# Side-chain variants of a minibinder against SurE

The target was the 5'/3'-nucleotidase SurE from Gammaproteobacteria.

Target sequence: MRILLSNDDGVTAPGIQTLAAALREFAQVQVVAPNRNRSGSSNALTLESPLRSETLANGDISVIDGTPTDCVYLGVNALMRPRPDIVIAGINAGPNLGDDVIYSGTVAAAMEGRHLGFPALAVSLDGERHYDTAAAVTCRLLRMLSDAPLRSGRILNVNVPDVPLTAIRGWRVTRCGSRHPAQTVIHQQDPRGKPLMWIGPPGAKQDAGEETDFAAVAAGYISVTPLQVDLTAHGARGRLAEWLGRVDKGGAAW

Starting minibinder sequence: SDEVTMNLKLEGKDEKGEIKKVEKEIKFPLKENLESMKMTLMAKADAMVSQMPGLTEEQEDEVMAKALKQTKKFLKEVEKLKKQ

Co-folded model of the target and the binder:
Amino acid sequence: MRILLSNDDGVTAPGIQTLAAALREFAQVQVVAPNRNRSGSSNALTLESPLRSETLANGDISVIDGTPTDCVYLGVNALMRPRPDIVIAGINAGPNLGDDVIYSGTVAAAMEGRHLGFPALAVSLDGERHYDTAAAVTCRLLRMLSDAPLRSGRILNVNVPDVPLTAIRGWRVTRCGSRHPAQTVIHQQDPRGKPLMWIGPPGAKQDAGEETDFAAVAAGYISVTPLQVDLTAHGARGRLAEWLGRVDKGGAAW
Amino acid sequence: SDEVTMNLKLEGKDEKGEIKKVEKEIKFPLKENLESMKMTLMAKADAMVSQMPGLTEEQEDEVMAKALKQTKKFLKEVEKLKKQ
């Protein structure tokens, strides 16, 4: 089995190194990851400039100033021949939950691998201590996918509680929760008195109901959320069509 | 060293009753871990199902179940070879 492993914390981060070691017990693993932390990059691709890669002493590939999506794109389309069977992004230091997933480089890297054999996995730890727990969970999920293939949910967002494996309560299939809009901008001045602005912290949880990824992780469960790249609100299309038909009066002049 | 070869053959009917077939040859070192072989074969089967357009989710699941059965049979034969 050939695994492309990436992240957004960077090629030397403890989460990806812990996972690579665990996966190498039974699979061929190629790490292709950014040279530095690229948190908050979302699905960015580098289109207007060349990318450089460097093969490290351990065979891991560092992409200089690359995004997580760049790393997976290069791994799938150039750096791994034959192509990988699966893309795994992680283990991220900290969770990727709710509507925060739209900013996640971990989730974005997994999304870039969505067309391969197995579902692409985005794996995050809700902390920074028990990477071994999240690695064991990932290996178990791969065995489960081999024993009972899953055709739906081509992208699985996995959030693991930061506890020993023996303290994990089980699995939950979840949906993303939501946060109240973040509205805080922190204003400062630089040493010359020029204004500076910071994007403030995320909003408080709005939807953390029982079926959400927030609730599952808080209760000590592994949260597995199936994601898709199709952003169409399919349930809203009919009402929009009816609304357009009313307000356009059947082809009103421009 | 020694190799083993799996010919993975997938077949299904689409909604129109048309037969869709895909097959692929996969080679392994004989000493490769059996679970690693299984993971590889099931990943290849999943990718091969994507080459069979016009199947419903239920029909895809049926093709994948047959792929798992083929895979288990192959791994039993490989396990016998490992004991020799």
């Amino acid at each position: 089995m050939r695994i492309l492993l990436s992240n957004d914390d960077g090629v030397t981060a403890p989460g990806i190194q812990t996972l690579a070691a665990a996966l190498r017990e039974f699979a061929q693993v190629q790490v292709v990851a950014p040279n530095r932390n690229r948190s908050g990059s979302s699905n960015a691709l580098t289109l207007e400039s060349p990318l450089r890669s460097e093969t490290l002493a351990n065979g891991d590939i560092s992409v200089i100033d690359g995004t997580p999506t760049d790393c997976v794109y290069l791994g799938v389309n150039a750096l791994m021949r034959p192509r990988p069977d699966i893309v795994i992004a992680g283990i991220n230091a900290g969770p990727n939950l709710g509507d925060d997933v739209i900013y996640s480089g971990t989730v974005a890297a997994a999304m870039e691998g969505r067309h391969l054999g197995f579902p692409a996995l985005a794996v995050s730890l809700d902390g920074e201590r028990h990477y071994d727990t999240a690695a064991a969970v990932t290996c178990r999920l791969l065995r489960m996918l081999s024993d009972a293939p899953l055709r739906s949910g081509r992208i699985l967002n996995v959030n693991v509680p930061d506890v020993p494996l023996t303290a994990i309560r089980g699995w939950r299939v979840t949906r993303c929760g939501s946060r109240h809009p973040a509205q805080t901008v922190i204003h400062q001045q630089d040493p010359r008195g020029k204004p500076l602005m910071w994007i403030g912290p995320p909003g408080a949880k709005q939807d953390a109901g029982e079926e959400t990824d927030f609730a599952a992780v808080a209760a000590g469960y592994i949260s597995v959320t199936p994601l898709q790249v199709d952003l169409t609100a399919h349930g809203a299309r009919g009402r929009l069509a009816e609304w357009l038909g009313r307000v356009d009066k059947g082809g009103a002049a421009w | 060293s020694d190799e083993v070869t799996m010919n993975l053959k997938l077949e299904g009917k689409d909604e129109k009753g048309e037969i869709k077939k895909v097959e692929k040859e996969i080679k392994f070192p004989l000493k490769e871990n059996l679970e690693s072989m299984k993971m590889t074969l099931m990943a290849k089967a999943d990718a091969m199902v994507s080459q069979m357009p016009g199947l419903t989710e239920e029909q895809e699941d049926e093709v994948m179940a047959k792929a798992l059965k083929q895979t288990k049979k192959f791994l039993k034969e490989v396990e016998k070879l490992k004991k020799q």

Each effect reported here rests on a computed assessment of a predicted interface, so neither structures nor outcomes were measured.

## Step 1: M64L

M64L, in the binder's second helix, was predicted to be highly beneficial relative to the starting design. Met64 had rested against target loop residues Pro149 and Arg151, whereas the shorter, branched leucine kept only the Arg151 contact.

The binder also repositioned. Its Lys38 and Asp46 gained hydrogen bonds to the backbone of target Ser146 and Ser152, respectively, while its Met39 exchanged target Phe26 and Leu142 for Phe118. Binder Ser36 lost a hydrogen bond to the target backbone. Leucine may have allowed the neighbouring helix to seat better, since it added no contact of its own. This variant became the baseline.

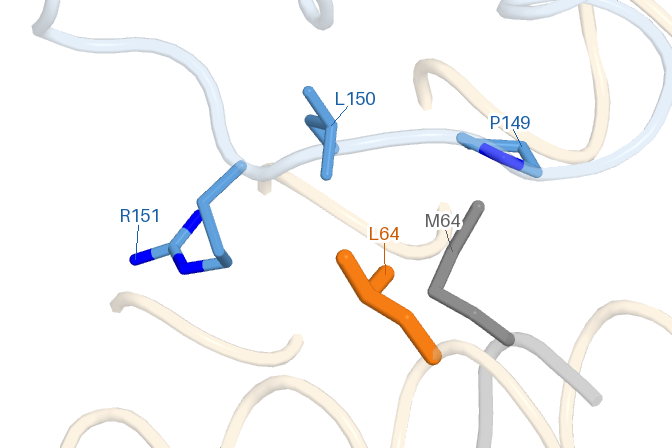
M64L beside target Pro149, Leu150 and Arg151, with the old side chain in gray, the new one in orange and target residues in blue. In every panel, a dashed line is a polar contact in that particular model; the text follows the consensus of the predictions, so the two can differ.

## Step 2: E18K/A47K

The pair E18K/A47K underperformed the baseline in silico. Neither binder position 18, on the second strand, nor position 47, on the first helix, made a steady target contact before or after the change.

The pose nevertheless moved. Binder Glu35 gained a salt bridge with target Arg143, but the contacts from binder Lys38, Met39 and Leu68 to target Ser146, Phe118 and Pro149, respectively, were lost. Added positive charge may have played a part, though no direct contact of either lysine explained the result. The pair was not kept.

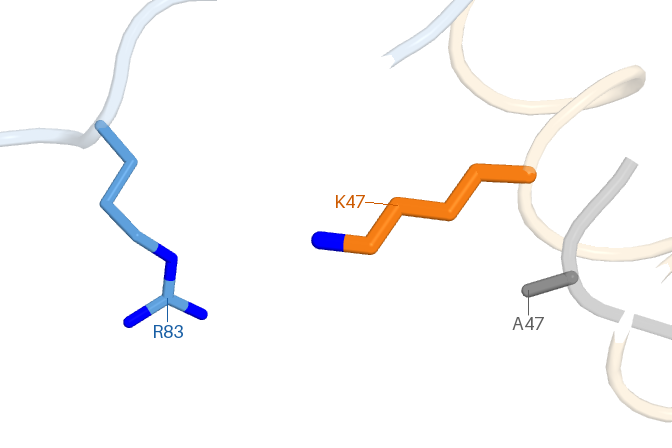
The A47K edit, shown with target Arg83.

## Step 3: A43T/D61L

A43T/D61L was expected to reduce affinity sharply. In the binder's first helix, Ala43 had only grazed target Leu116, Gly117 and Phe118, while threonine pressed against Asp85 and Phe118. In the second helix, Leu61 lay against target Arg151, which Asp61 had scarcely reached.

These closer contacts came with a displacement that removed the interactions gained by binder Lys38, Met39 and Asp46 in step 1. The branched threonine may have crowded its site, or removing a negative charge near the target arginine may have been costly. The two effects could not be separated, and the baseline stood.

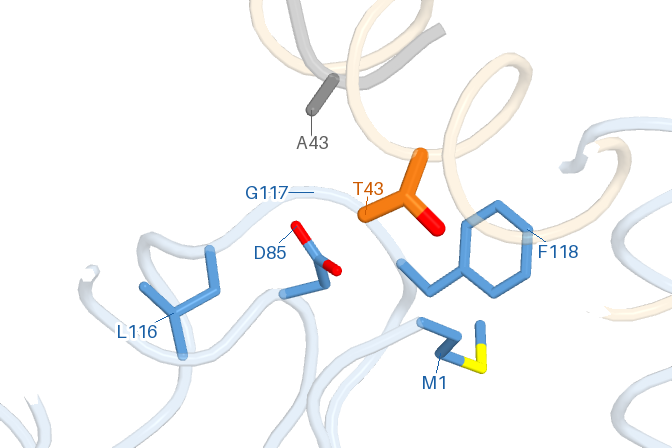
A43T among target Met1, Asp85, Leu116, Gly117 and Phe118.

## Step 4: A47K

On its own, A47K was predicted to be harmful. Binder Ala47 had no steady partner, and the longer lysine only brushed target His115 and Gly117. Bringing a flexible, charged side chain to an interface can cost freedom of motion and hydration, and here it apparently earned no bond in return. This edit could therefore have accounted for some of the loss in step 2. The baseline still carried only M64L.

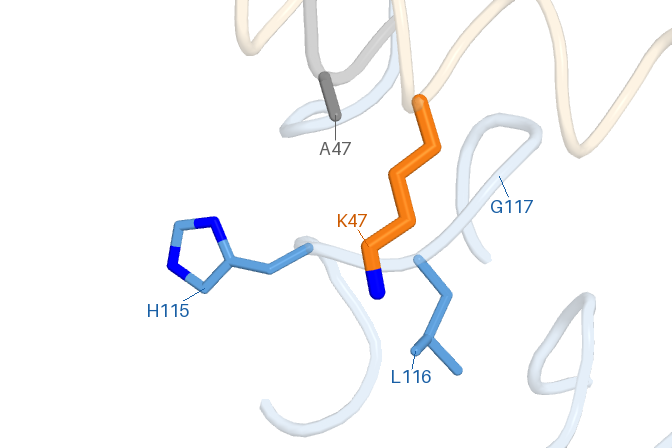
A47K alongside target His115, Leu116 and Gly117.

## Step 5: E60N

The prediction for E60N, in the second helix, was strongly deleterious. Binder Glu60 had lain against target Arg151 and formed a salt bridge with it. Asparagine, shorter and uncharged, made only glancing contact.

The binder shifted as well, and its Lys38, Met39 and Asp46 lost contacts with target Ser146, Phe118 and Ser152, respectively. New hydrogen bonds from binder Ser36 to the target backbone did not make up the difference. The charge and reach of glutamate probably helped anchor the binder to this loop, and Glu60 was retained.

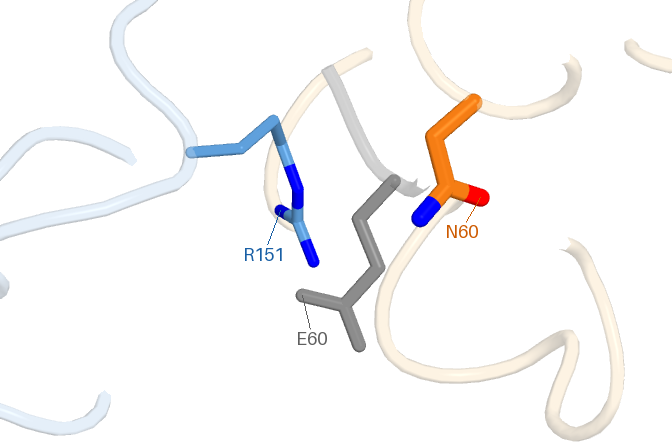
E60N and target Arg151.

## Step 6: D46N/A47K

D46N/A47K, at adjacent positions in the first helix, outperformed the baseline in silico by a wide margin. Binder Asp46 had formed a salt bridge with target Arg151 and hydrogen bonds with Arg151 and Ser152. Asn46 instead bonded to the backbone of target Gly117 and Leu150 and rested on Pro149. Binder Lys47 now formed a hydrogen bond to the backbone of target His115. In the shifted pose, binder Ser36 bonded to the backbone of target Met1 and Phe26, while binder Met39 and Met42 left target Phe118.

Unlike a carboxylate, the asparagine amide can donate as well as accept hydrogen bonds, which may suit the exposed backbone of these loops. Because A47K alone had underperformed, D46N made the difference when lysine was present. It was not tried alone, so the lysine's share remained unknown. Both edits joined M64L in the baseline.

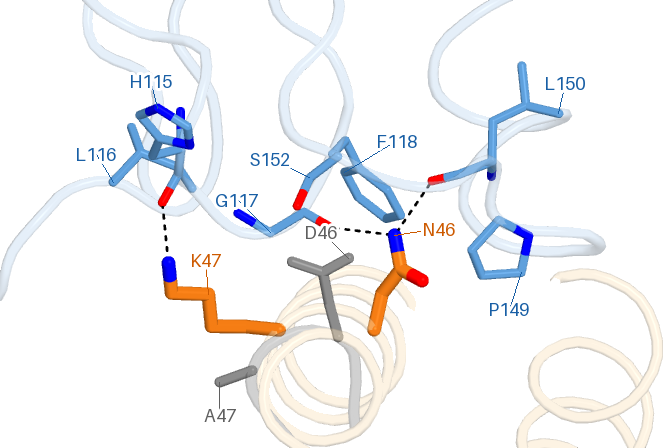
D46N and A47K with target residues including His115, Gly117, Pro149 and Leu150.

## Step 7: M42V/N46E

M42V/N46E was predicted to be very harmful. In the baseline's first helix, Met42 had covered target Ser146 and Pro149, and Asn46 had linked two target loops. The variant could not be placed reliably on the target, so its contacts were unknown. Valine has less reach than methionine and is less suited to helices, while glutamate cannot replace the amide as a hydrogen bond donor. Either change could have been responsible, and neither was carried forward.

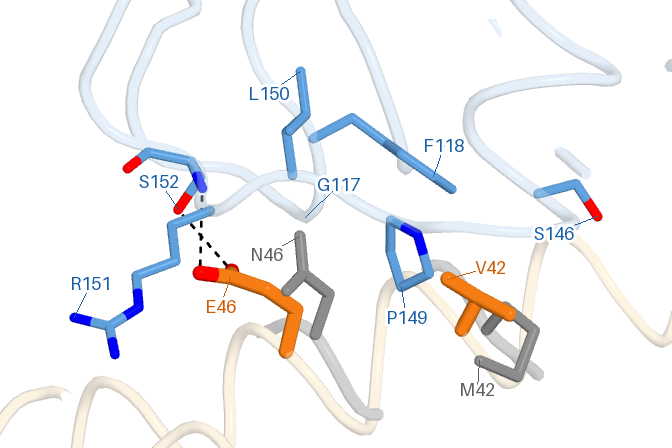
M42V and N46E with target residues including Gly117, Ser146, Pro149 and Leu150.

## Step 8: E35T

E35T, in the first helix, was predicted to be neutral. Binder Glu35 had formed a salt bridge with target Arg143 in the starting design, but in the current baseline it only skimmed that residue. Threonine made no steady target contact. Giving up so marginal an interaction apparently cost little, and with nothing gained, the baseline kept Glu35.

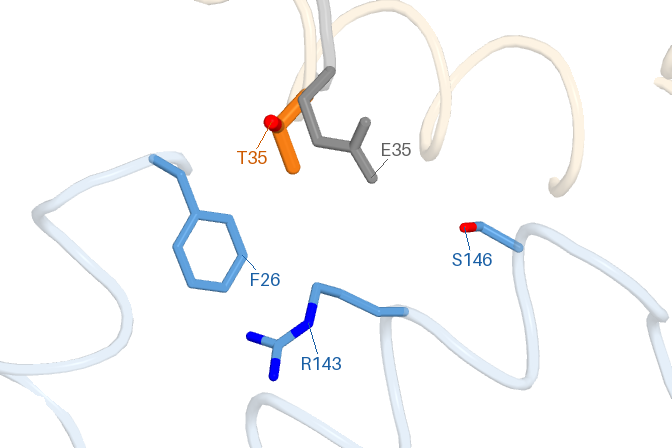
E35T shown with target Phe26, Arg143 and Ser146.

## Step 9: E35R/M42Q

A large reduction in affinity was expected for E35R/M42Q. No dependable bound arrangement emerged, leaving only the old contacts to interpret. Arginine at binder position 35 would have put a positive charge near target Arg143, and glutamine at position 42 would have set a polar amide where methionine met target Ser146 and Pro149. Tolerance of threonine in step 8 did not establish tolerance of arginine, so both explanations remained plausible. The baseline was unchanged.

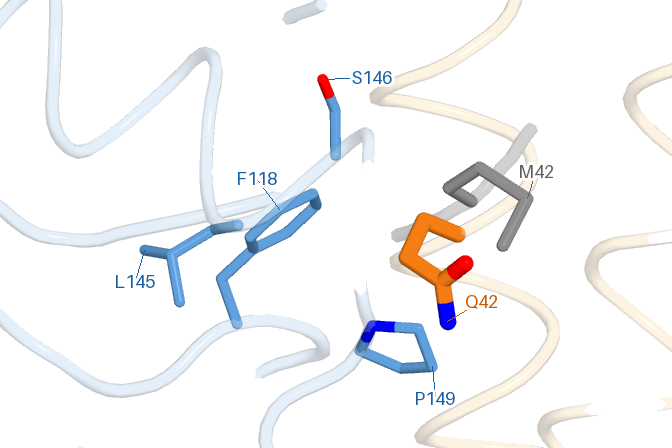
M42Q amid target Phe118, Leu145, Ser146 and Pro149.

## Step 10: S36Q/A43T

S36Q/A43T, both in the first helix, greatly underperformed in silico. Binder Ser36 had hydrogen-bonded to the backbone of target Met1 and Phe26, whereas glutamine found no steady partner. Binder Thr43 kept alanine's contact with target Phe118 but lost Asp85.

As the pose changed, binder Met39 came away from target Met1, Phe26 and Arg143, although binder Lys38 and Asn46 gained contacts. Small side chains may have been needed for this helix to lie close to the target, but the loss could not be assigned to one edit. Both were set aside.

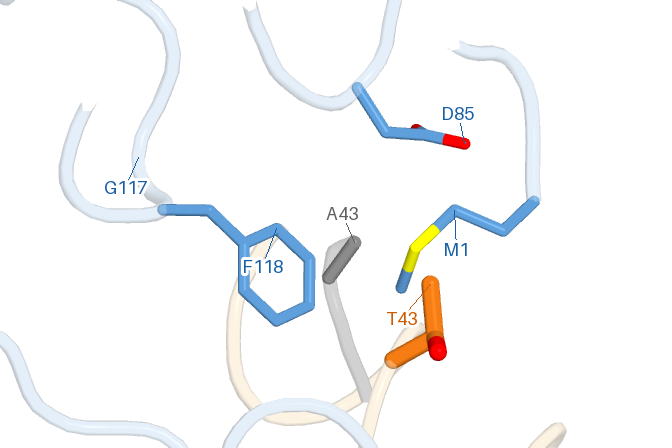
A43T with target Met1, Asp85, Gly117 and Phe118.

## Step 11: A43Y

The single edit A43Y was predicted to be highly deleterious. Binder Ala43 had fitted against target Asp85 and Phe118. Tyrosine retained only Phe118, and the hydrogen bond from binder Lys47 to the target His115 backbone disappeared one helical turn away. Here position 43 was changed in isolation, and the likely reading was that an aromatic ring was too bulky for a site that suited a methyl group. Alanine stayed.

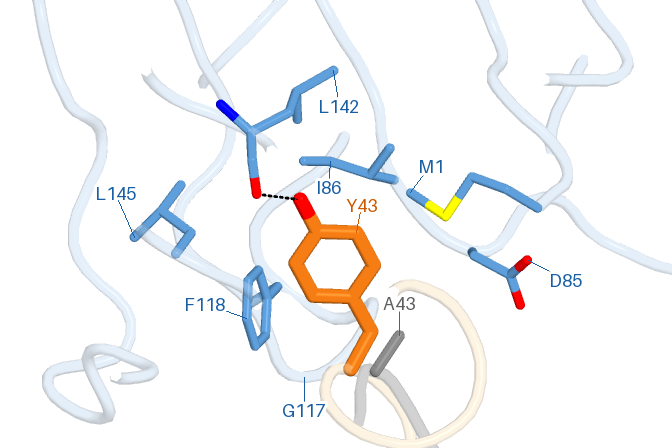
A43Y with target residues including Asp85, Ile86, Phe118 and Leu142.

## Step 12: T56D

T56D, in a binder loop, was predicted to be harmless, though it offered no advantage. Both threonine and aspartate made only fleeting contact with target Arg151. An acid near an arginine might seem favorable, but no salt bridge formed, suggesting that proximity without suitable geometry was worth little. The edit was not adopted.

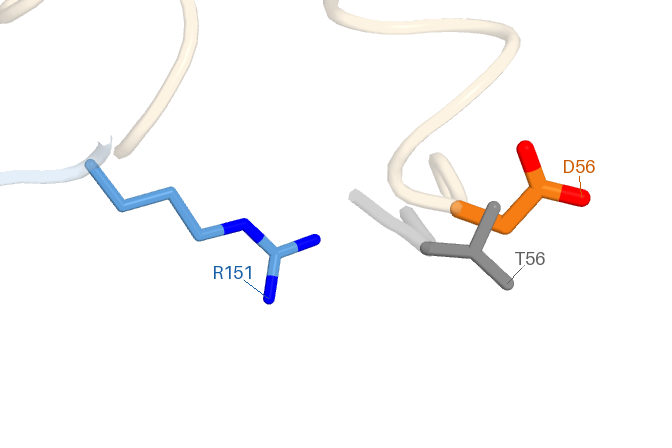
T56D and target Arg151.

## Step 13: A43K/E57Q

A43K/E57Q was expected to reduce affinity severely. Binder Ala43 had contacted target Asp85 and Phe118, and Glu57, in the binder's second helix, had leaned on target Arg151. The variant's placement was too uncertain to assign new contacts. Lysine could in principle have paired with target Asp85, but it may have been too large for the site, as tyrosine seemed to be. Neutralizing Glu57 could also have contributed. Neither edit entered the baseline.

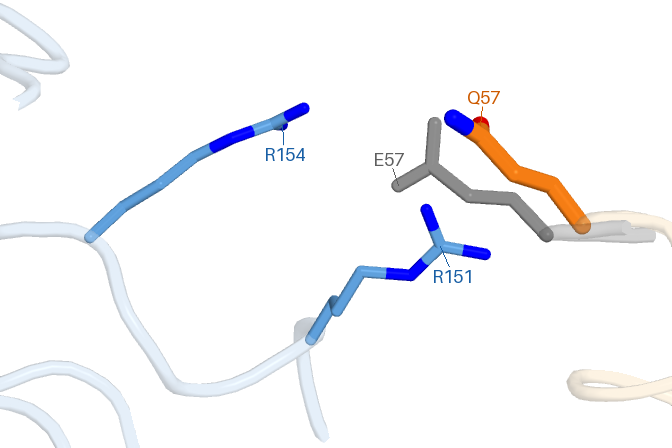
E57Q with target Arg151 and Arg154, the variant overlaid on the earlier design's pose.

## Step 14: A43I/Q59E

In silico, A43I/Q59E underperformed the baseline. Binder Ile43 kept the contacts with target Asp85 and Phe118 and added Gly117, while position 59 in the second helix had no steady partner in either form.

As with tyrosine, binder Lys47 lost its hydrogen bond to target His115, suggesting that extra bulk at position 43 disturbed the neighbouring interaction. An effect of Q59E could not be excluded. The loss was smaller than for the threonine-containing pairs, so size alone did not order the results. The baseline was retained.

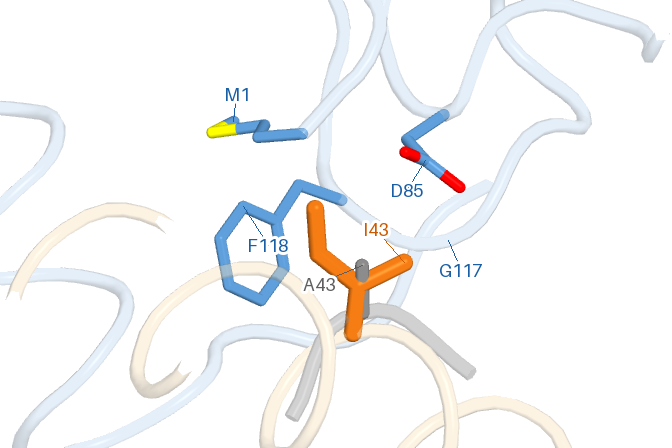
A43I among target Met1, Asp85, Gly117 and Phe118.

## Step 15: T40F/L68T

T40F/L68T was predicted to be severely harmful. Thr40, in the binder's first helix, had hydrogen-bonded to the backbone of target Met1, while Leu68, in the second, lightly touched target Ser146 and Asp147. The variant yielded no trustworthy pose. Phenylalanine replaced a small hydroxyl-bearing side chain with a large ring, and threonine at position 68 may have loosened the binder's own packing. Their contributions were unresolved, and both edits were dropped.

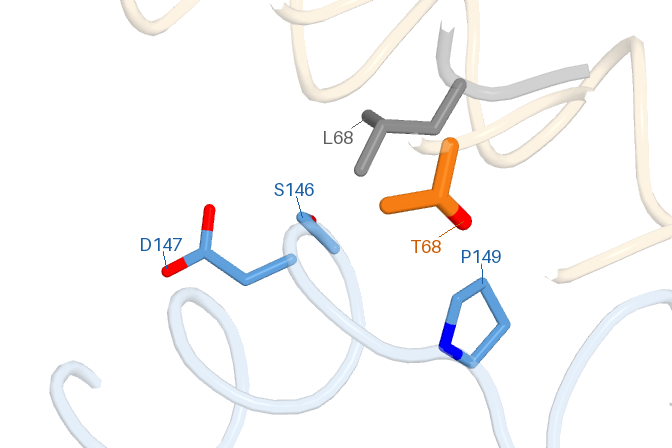
L68T with target Ser146, Asp147 and Pro149.

## The resulting design

The best variant of the series was D46N/A47K/M64L, the baseline from step 6. It far outperformed the starting design in silico, and its interface was predicted with confidence.

Final sequence: SDEVTMNLKLEGKDEKGEIKKVEKEIKFPLKENLESMKMTLMAKANKMVSQMPGLTEEQEDEVLAKALKQTKKFLKEVEKLKKQ

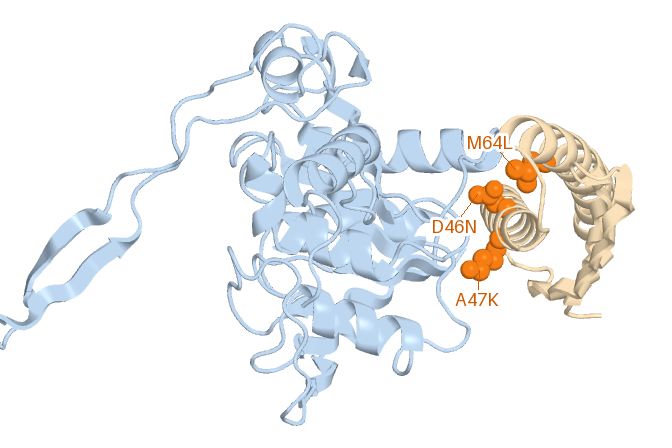
The whole final complex, with the target in pale blue, the binder in pale orange and side chains that differ from the start as orange spheres.

## What the predictions favored against SurE

The binder's first helix carried most of the modelled interface. Its nonpolar core comprised Met39 against target Met1, Phe26, Leu142, Arg143 and Ser146, Met42 against target Ser146 and Pro149, and a small Ala43 against target Asp85 and Phe118. Around this core, the predictions favored side chains able to hydrogen-bond to target backbone: small hydroxyl residues at binder positions 36 and 40, and a neutral amide at 46 together with lysine at 47. Binder Lys38 and Lys44 paired with target Asp147 and Asp85, although, like Met39, they were never varied.

On the second helix, the predictions favored leucine over methionine at position 64, beside target Pro149 in the final pose, and glutamate at 60 to pair with target Arg151. Peripheral binder positions 35 and 56 tolerated threonine and aspartate, respectively.

The changes most clearly disfavored were enlarging binder Ala43, giving up the Glu60 salt bridge and introducing Lys47 while Asp46 remained. Replacing binder Ser36, Thr40 or Met42 also appeared risky, though that evidence came only from paired edits. Overall, the predictions favored a close-fitting helix with polar groups matched to the target's loop backbone over larger side chains that merely added contact.